# A nanobody against a strand, a loop and a helix of DUF1659

A phenylalanine sits on a strand of the DUF1659 domain-containing protein from Clostridium, near an arginine-bearing loop and a helix rich in small and aliphatic side chains. Together they formed the site for this nanobody. All structures and effects described here came from computer predictions of the interface, and none was measured.

Target: MIIDNLKSLSLTIEIENGVNSKGEKIFKKRTFSGIRLDAPYENIYNVADAISEILETETGEFLLNKTISIEKTLDEE

Starting nanobody: QVKLEESGGGLVQAGRSLRLSCAASEHFSRLNNIGWFRQAPGKERESVAVILLVIDGTSYADSVKGRFTISRDNAKKTLYLQMNSLKPEDTAVYYCAARRIGSDGKLSWGQGTQVTVSS

Predicted complex (target, then binder):
């Protein structure tokens, strides 16, 4: 049987960083590492939203990065 | 608003280390986030390192990753910045800033502490 375990959680916020030659908005990424593994998505979203207000700039996506280990169990023997 | 007081700045040779402290007037449980910012002469103020206190997220500017470490002591209501491998480009006034839970999104700022890195 294959199981997984969440090992780490980070939040990346896209922050407006000017426009390209076609007038399209471009974004840079700011990543916050070491997020509590038990943090509810509502708390993560609310914190991310408040950061964009503090920066006084437009934000793009809020991206949640997960690192998950996978392993095979042998307990069925 | 939270009152913030920085200390620990000074003149230091390139390659050496400094540790900055920021004393807060309130417990960190009343803050959304807290961090270090810096402003060099003739440049805009930039974020150096930030803690998202509600979710324990930490972020660094690319220019300081691997050299600077943000940390805190909740009991002492004190934020720290350990600055290793200092470069002349790190010369700036360093500010502590924090946002209270329930505020209108504005940061409260300390008065700043000067860090000067000589070559």
């Amino acid at each position: 049987m294959i199981i997984d375990n969440l090992k780490s959680l980070s939040l990346t916020i896209e922050i407006e960083n000017g426009v390209n030659s076609k007038g399209e908005k471009i974004f840079k990424k700011r990543t916050f590492s070491g997020i509590r593994l038990d943090a509810p998505y509502e708390n993560i979203y609310n914190v991310a939203d408040a950061i964009s207000e503090i920066l006084e700039t437009e934000t793009g996506e809020f991206l949640l990065n997960k690192t998950i280990s996978i392993e095979k169990t042998l307990d069925e023997e | 608003q939270v009152k913030l007081e920085e200390s620990g700045g000074g003149l230091v040779q390139a390659g050496r280390s400094l540790r900055l402290s920021c004393a807060a007037s309130e417990h960190f449980s009343r803050l959304n986030n807290i961090g270090w910012f810096r402003q060099a002469p003739g440049k805009e103020r930039e974020s150096v390192a930030v803690i998202l206190l509600v979710i324990d997220g930490t972020s660094y500017a690319d220019s300081v990753k691997g050299r600077f470490t943000i940390s805190r002591d909740n009991a002492k209501k004190t934020l720290y910045l350990q600055m290793n491998s200092l470069k002349p480009e790190d010369t700036a006034v360093y500010y502590c800033a924090a946002r209270r839970i329930g505020s209108d999104g504005k940061l409260s700022w300390g008065q700043g502490t000067q860090v000067t890195v000589s070559s």

Residues are numbered sequentially along each chain, without an antibody numbering scheme. At the start, the nanobody's CDR2 ran along the target's strand and loop, from R30 to R36, while CDR3 reached the helix at target I54. Each step made two changes to the working design, the best one up to that point.

## CDR2 between strand and helix

In step 1, predicted affinity after L52F and G105A was reduced. Binder L52 had nestled against target F32, V47 and I51, while G105 only grazed target I54. The variant had no reliable pose, so crowding by the new ring was only a possibility.

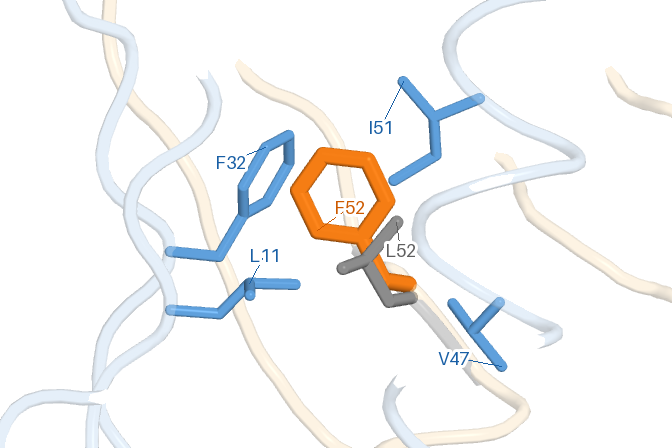
L52F laid onto the earlier pose near target F32, V47 and I51, with the old side chain gray, the new one orange and target residues blue. Only one of the repeated predictions is pictured each time, with dashes for its possible hydrogen bonds; only those that persist from model to model count as bonds in the text.

Step 2 tried I55L and L107W, which seemed unfavorable to predicted binding. Binder I55 had filled a largely hydrophobic patch formed by target I35, A39, N43, I44 and V47, and L107 had rested on target I54. No dependable pose emerged to show which new shape fitted poorly.

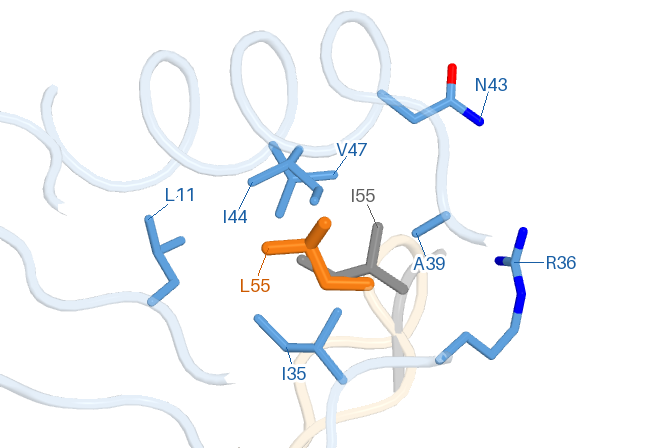
I55L laid onto the earlier pose among target I35, A39, I44 and V47.

For L52D with G105V, step 3 predicted a binder likely looser than the working design. Again the placement was uncertain. Aspartate would bring a charge among the target's F32, V47 and I51, usually a costly move, though valine may also have contributed. The starting nanobody remained the working design.

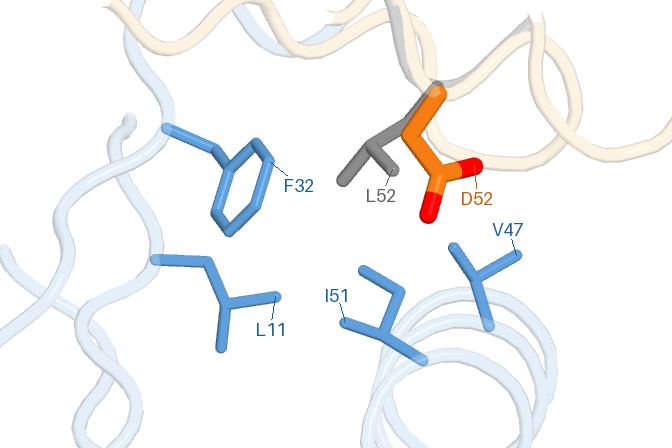
L52D laid onto the earlier pose near target F32, V47 and I51.

## The strand edge

With D56G and T58F in step 4, the complex was predicted to bind more tightly, and both changes were kept. Binder F58 preserved threonine's backbone hydrogen bond with target S33 and added packing against it. G56 gave up aspartate's packing on target R36, and binder V54 lost target V47, but G57 gained a backbone hydrogen bond with target G34. Glycine's flexibility may have let the two backbones pair further.

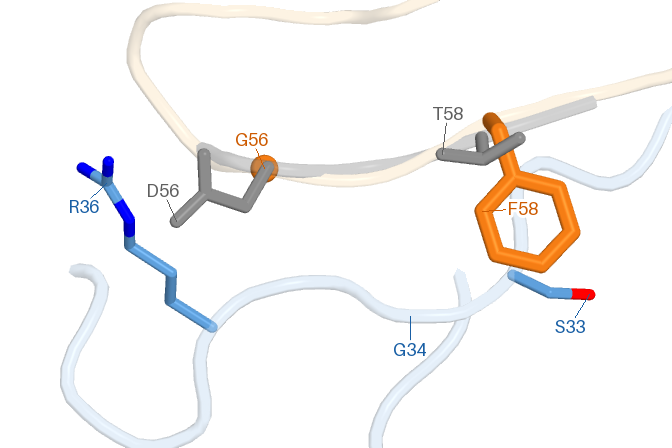
T58F and D56G beside target S33, G34 and R36.

## CDR3 and the helix face

Predicted affinity after R99Y and G105K, in step 5, improved. Binder R99 had only brushed target A50, whereas tyrosine packed against it, as a flat ring can over a small side chain. K105 packed against target E53, which glycine had hardly reached. Their opposite charges may have helped, although no salt bridge appeared. Both changes carried forward.

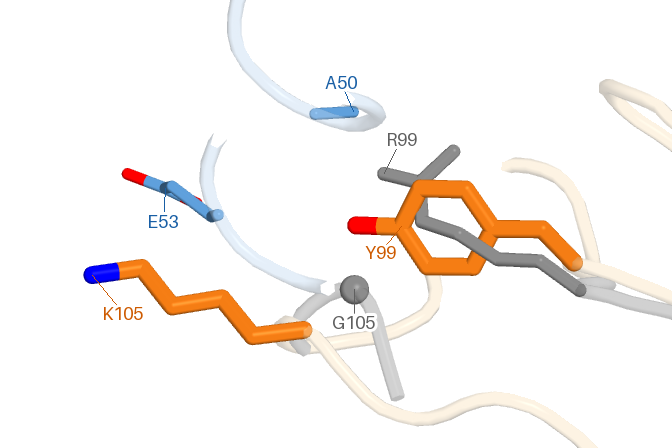
R99Y and G105K beside target A50 and E53.

In step 6, N33S and Y99F appeared favorable to modelled binding and joined the working design. Binder F99 lay against both A50 and I54 of the target, suggesting that a ring without a hydroxyl suited this nonpolar face. Binder N33 had skimmed target I51, and its replacement made no lasting contact.

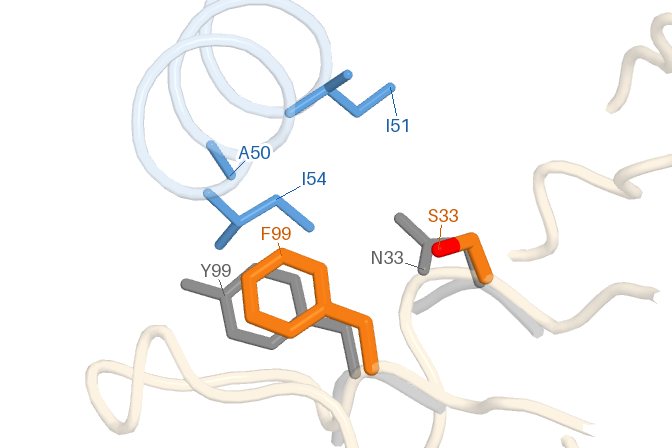
Y99F and N33S near target A50, I51 and I54.

## Contacts on either side of the site

Step 7 paired F58V with F99L and gave a likely looser binder in the prediction. Binder V58 kept the backbone bond to target S33 but lost the packing. L99 still reached target A50 and I54, and new contacts elsewhere, including binder F37 on target I54, did not compensate. The broader aromatic surfaces may have mattered.

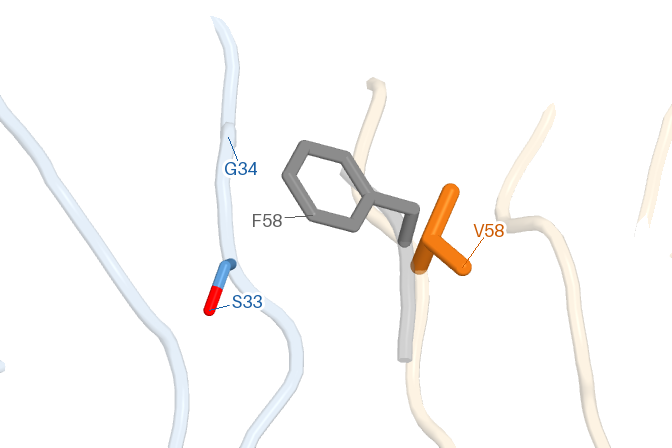
F58V beside target S33 and G34.

The complex carrying F58T and F99R, in step 8, was expected to bind less tightly. These reversions removed the packing on target S33 and left only glancing contact from position 99 to target A50 and I54. Other contacts shifted both ways, but the result again pointed toward the rings, and both stayed.

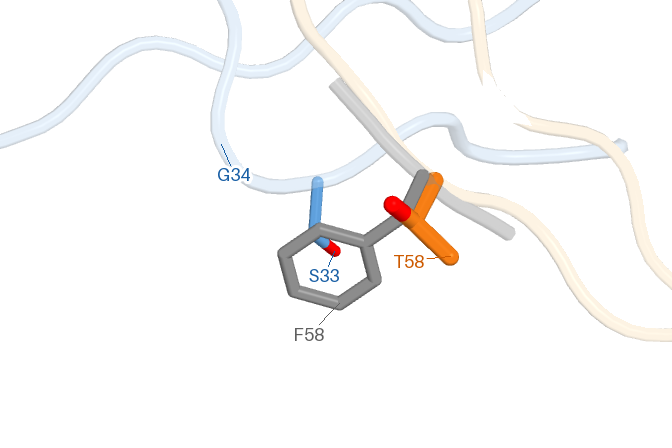
F58T beside target S33 and G34.

## The CDR2 backbone and nearby CDR1

After I55P and S59R in step 9, predicted affinity fell sharply, with no trustworthy pose. Binder I55 had shared a backbone hydrogen bond with target R36, and proline both restricts the backbone and lacks an amide hydrogen. Binder S59 had hydrogen-bonded to target R30 and the T31 backbone, where a long, positive arginine might fit badly. Either could explain the loss.

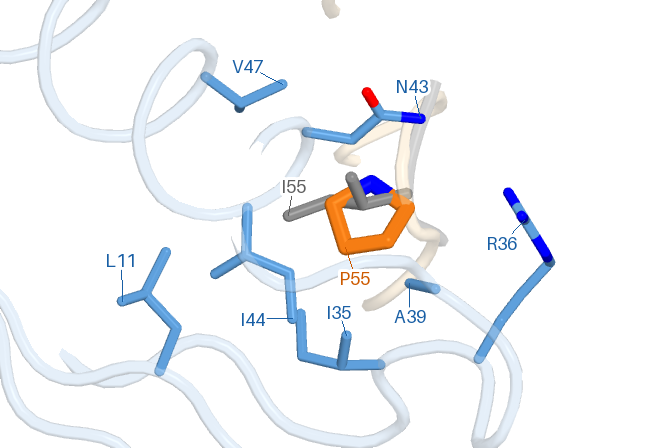
I55P laid onto the earlier pose near target I35, R36, I44 and V47.

Step 10 introduced N32F and G56T, which seemed to work against predicted binding. The binder's new F32 packed on target A50, which asparagine had only grazed. T56 touched the target loop as lightly as glycine had, but the bond between binder G57 and target G34 disappeared. It had also been absent with aspartate at 56, suggesting that it depended on glycine there.

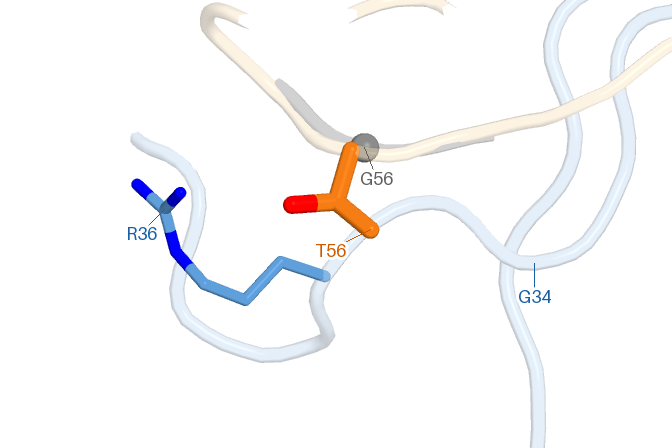
G56T beside target G34 and R36.

For N32Y with V54I, step 11 predicted a likely tighter binder, and this became the working design. Binder Y32 turned asparagine's faint contacts with target V47 and A50 into packing. Binder I54 kept valine's contact with target V47 and its backbone hydrogen bond to R36. The visible gain was at the tyrosine, though the two changes were not tested apart.

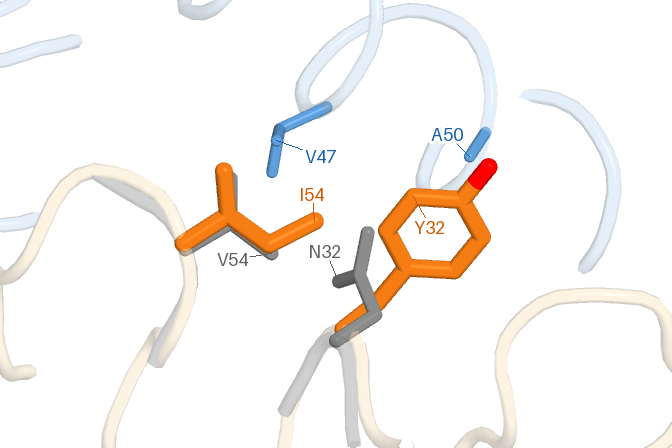
V54I and N32Y beside target V47 and A50.

## The hydrophobic surface along the helix

In step 12, the L52N and F99R variant was predicted to bind far less tightly, and it could not be placed with confidence. Binder L52 had packed on target F32 and I51, and F99 on target A50 and I54. Both replacements put polar groups where nonpolar contacts had been, a plausible cause.

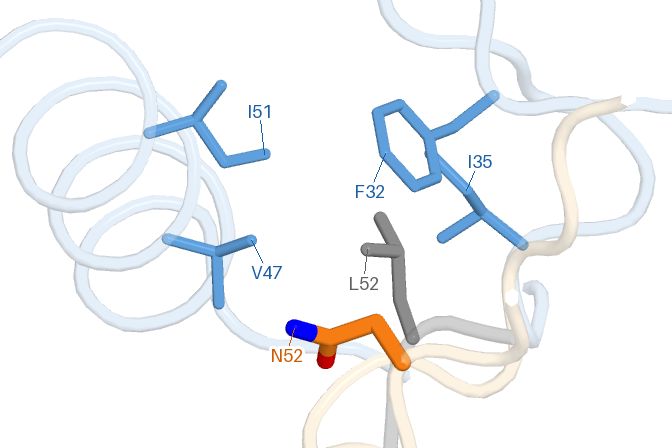
L52N near target F32, I35, V47 and I51.

Modelled affinity after Y32S and L53F, in step 13, dropped. Serine lost the tyrosine's packing on target V47 and A50, and binder K105 lost target E53. Binder F53 gained a backbone hydrogen bond to target R36, as did binder S47 to R30, but these apparently could not make up for the missing helix contacts.

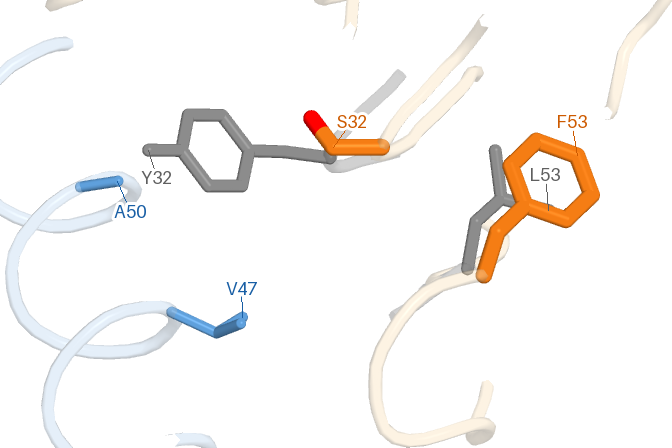
Y32S and L53F with target V47 and A50.

Step 14 combined G57R and F99I, which looked strongly unfavorable to predicted binding and gave no reliable pose. Binder G57 had paired with the backbone of target G34, where there may be little room for a side chain. Isoleucine also removed the ring that had covered target A50 and I54.

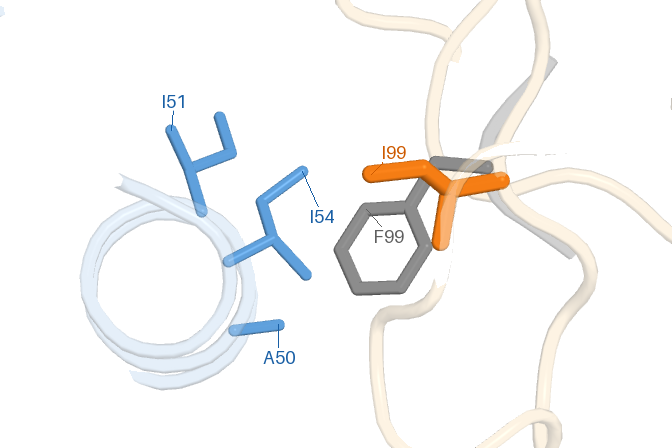
F99I laid onto the earlier pose near target A50, I51 and I54.

## Side-chain shape along CDR2

With L52F and F58W, step 15 predicted a much looser binder. Binder F52 added target I35 to its contacts, and W58 added target G34. Elsewhere, however, binder Y32 lost target A50, V50 lost target F32, and I54 lost target V47. The larger rings may have gained their contacts by pushing neighbors off the surface.

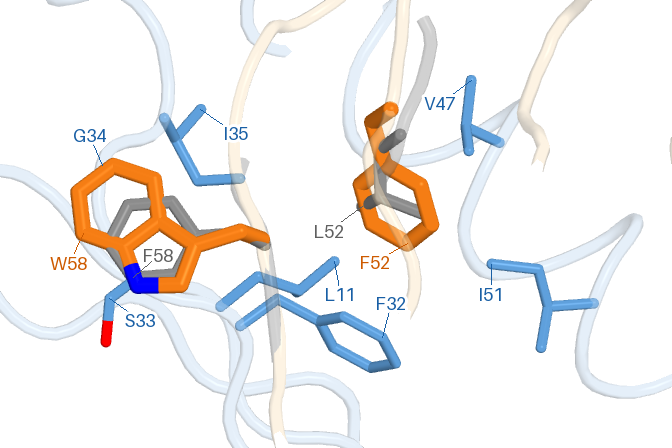
F58W and L52F among target F32, S33, G34, I35 and I51.

In step 16, the complex with L52F and G57S was expected to bind far less tightly. Without a dependable pose, the cause stayed open. The ring enlarged the residue lying against target F32 and I51, while serine may have disturbed the binder's backbone pairing with target G34.

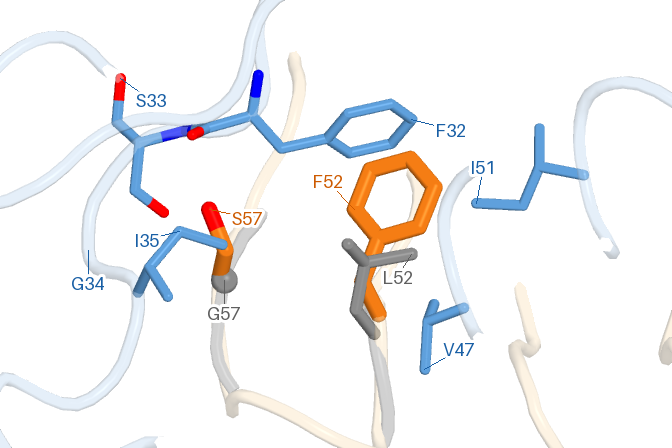
L52F and G57S laid onto the earlier pose near target F32, G34 and I51.

Predicted affinity after I55L and F99R, in step 17, was greatly reduced. Binder L55 kept most of isoleucine's contacts but missed target A39, and R99 merely brushed target A50. Binder Y32 and I54 also lost packing on the helix. Gains elsewhere, including a salt bridge from binder K105 to target D49, seemed unable to replace that hydrophobic fit.

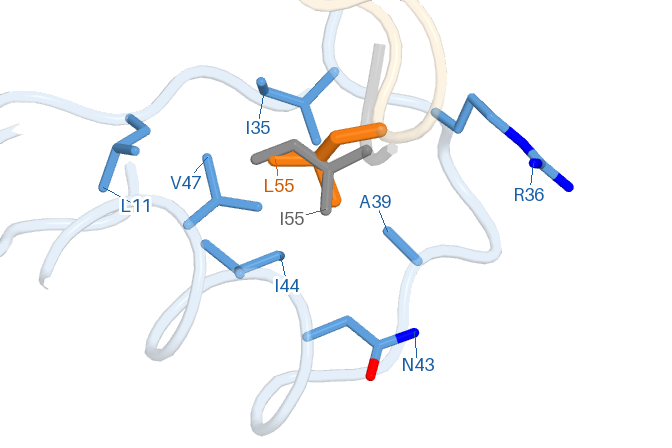
I55L among target I35, A39, N43, I44 and V47.

In step 18, G57S and S59R appeared very unfavorable to modelled binding, and the pose was uncertain. Both enlarged small binder residues that had hydrogen-bonded along the target, G57 with G34 and S59 with R30 and T31. Crowding, or repulsion from target R30, could have been responsible.

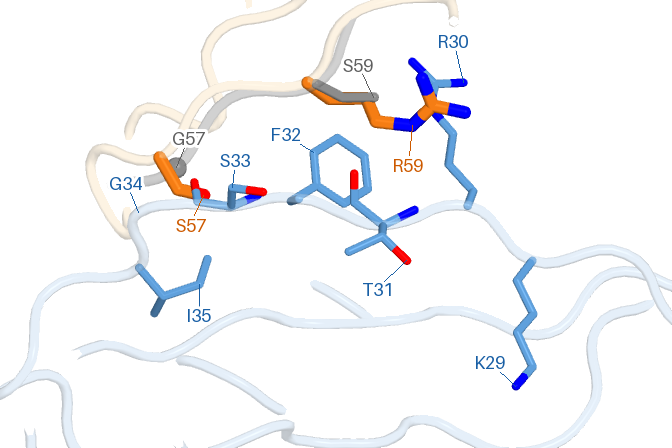
S59R and G57S laid onto the earlier pose along target R30, T31, F32 and G34.

## What this target wants

The best design was the one from step 11, carrying N32Y, N33S, V54I, D56G, T58F, R99F and G105K. It had a confidently modelled interface and was predicted to bind far better than the starting nanobody.

Final nanobody: QVKLEESGGGLVQAGRSLRLSCAASEHFSRLYSIGWFRQAPGKERESVAVILLIIGGFSYADSVKGRFTISRDNAKKTLYLQMNSLKPEDTAVYYCAAFRIGSDKKLSWGQGTQVTVSS

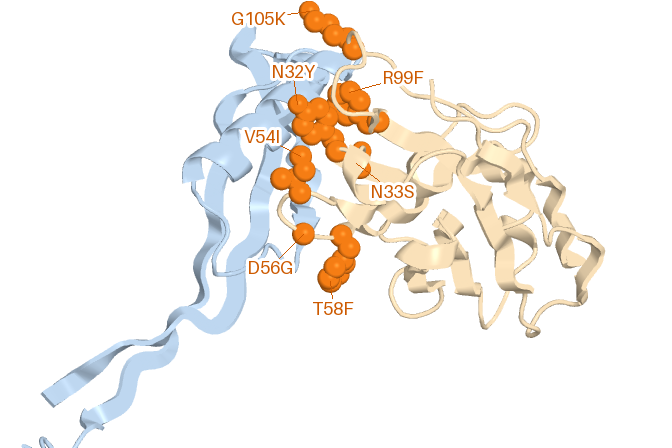
The whole final complex, with the target pale blue, the binder pale orange and the side chains that differ from the start as orange spheres.

Along the target's strand and loop, the predictions favored a CDR2 able to pair backbone to backbone. That meant glycines at binder positions 56 and 57, phenylalanine at 58 over target S33, and a small serine at 59 bonding to target R30 and T31. Between strand and helix, they favored aliphatic side chains, with binder L52 against target F32 and I51, and I55 in the patch around target I35, I44 and V47.

On the helix, they favored aromatic rings, with binder Y32 over target V47 and A50, and F99 over target A50 and I54. Binder L107 also rested on target I54, and K105 lay beside target E53.

Since changes came in pairs, the warnings apply to individual positions only by inference. The predictions argued against polar or bulkier residues at binder position 52, replacing I55 or either glycine, arginine at 59 or 99, and tryptophan at 58 or 107. They favored covering the helix's nonpolar face while leaving CDR2 room to lie close against the strand.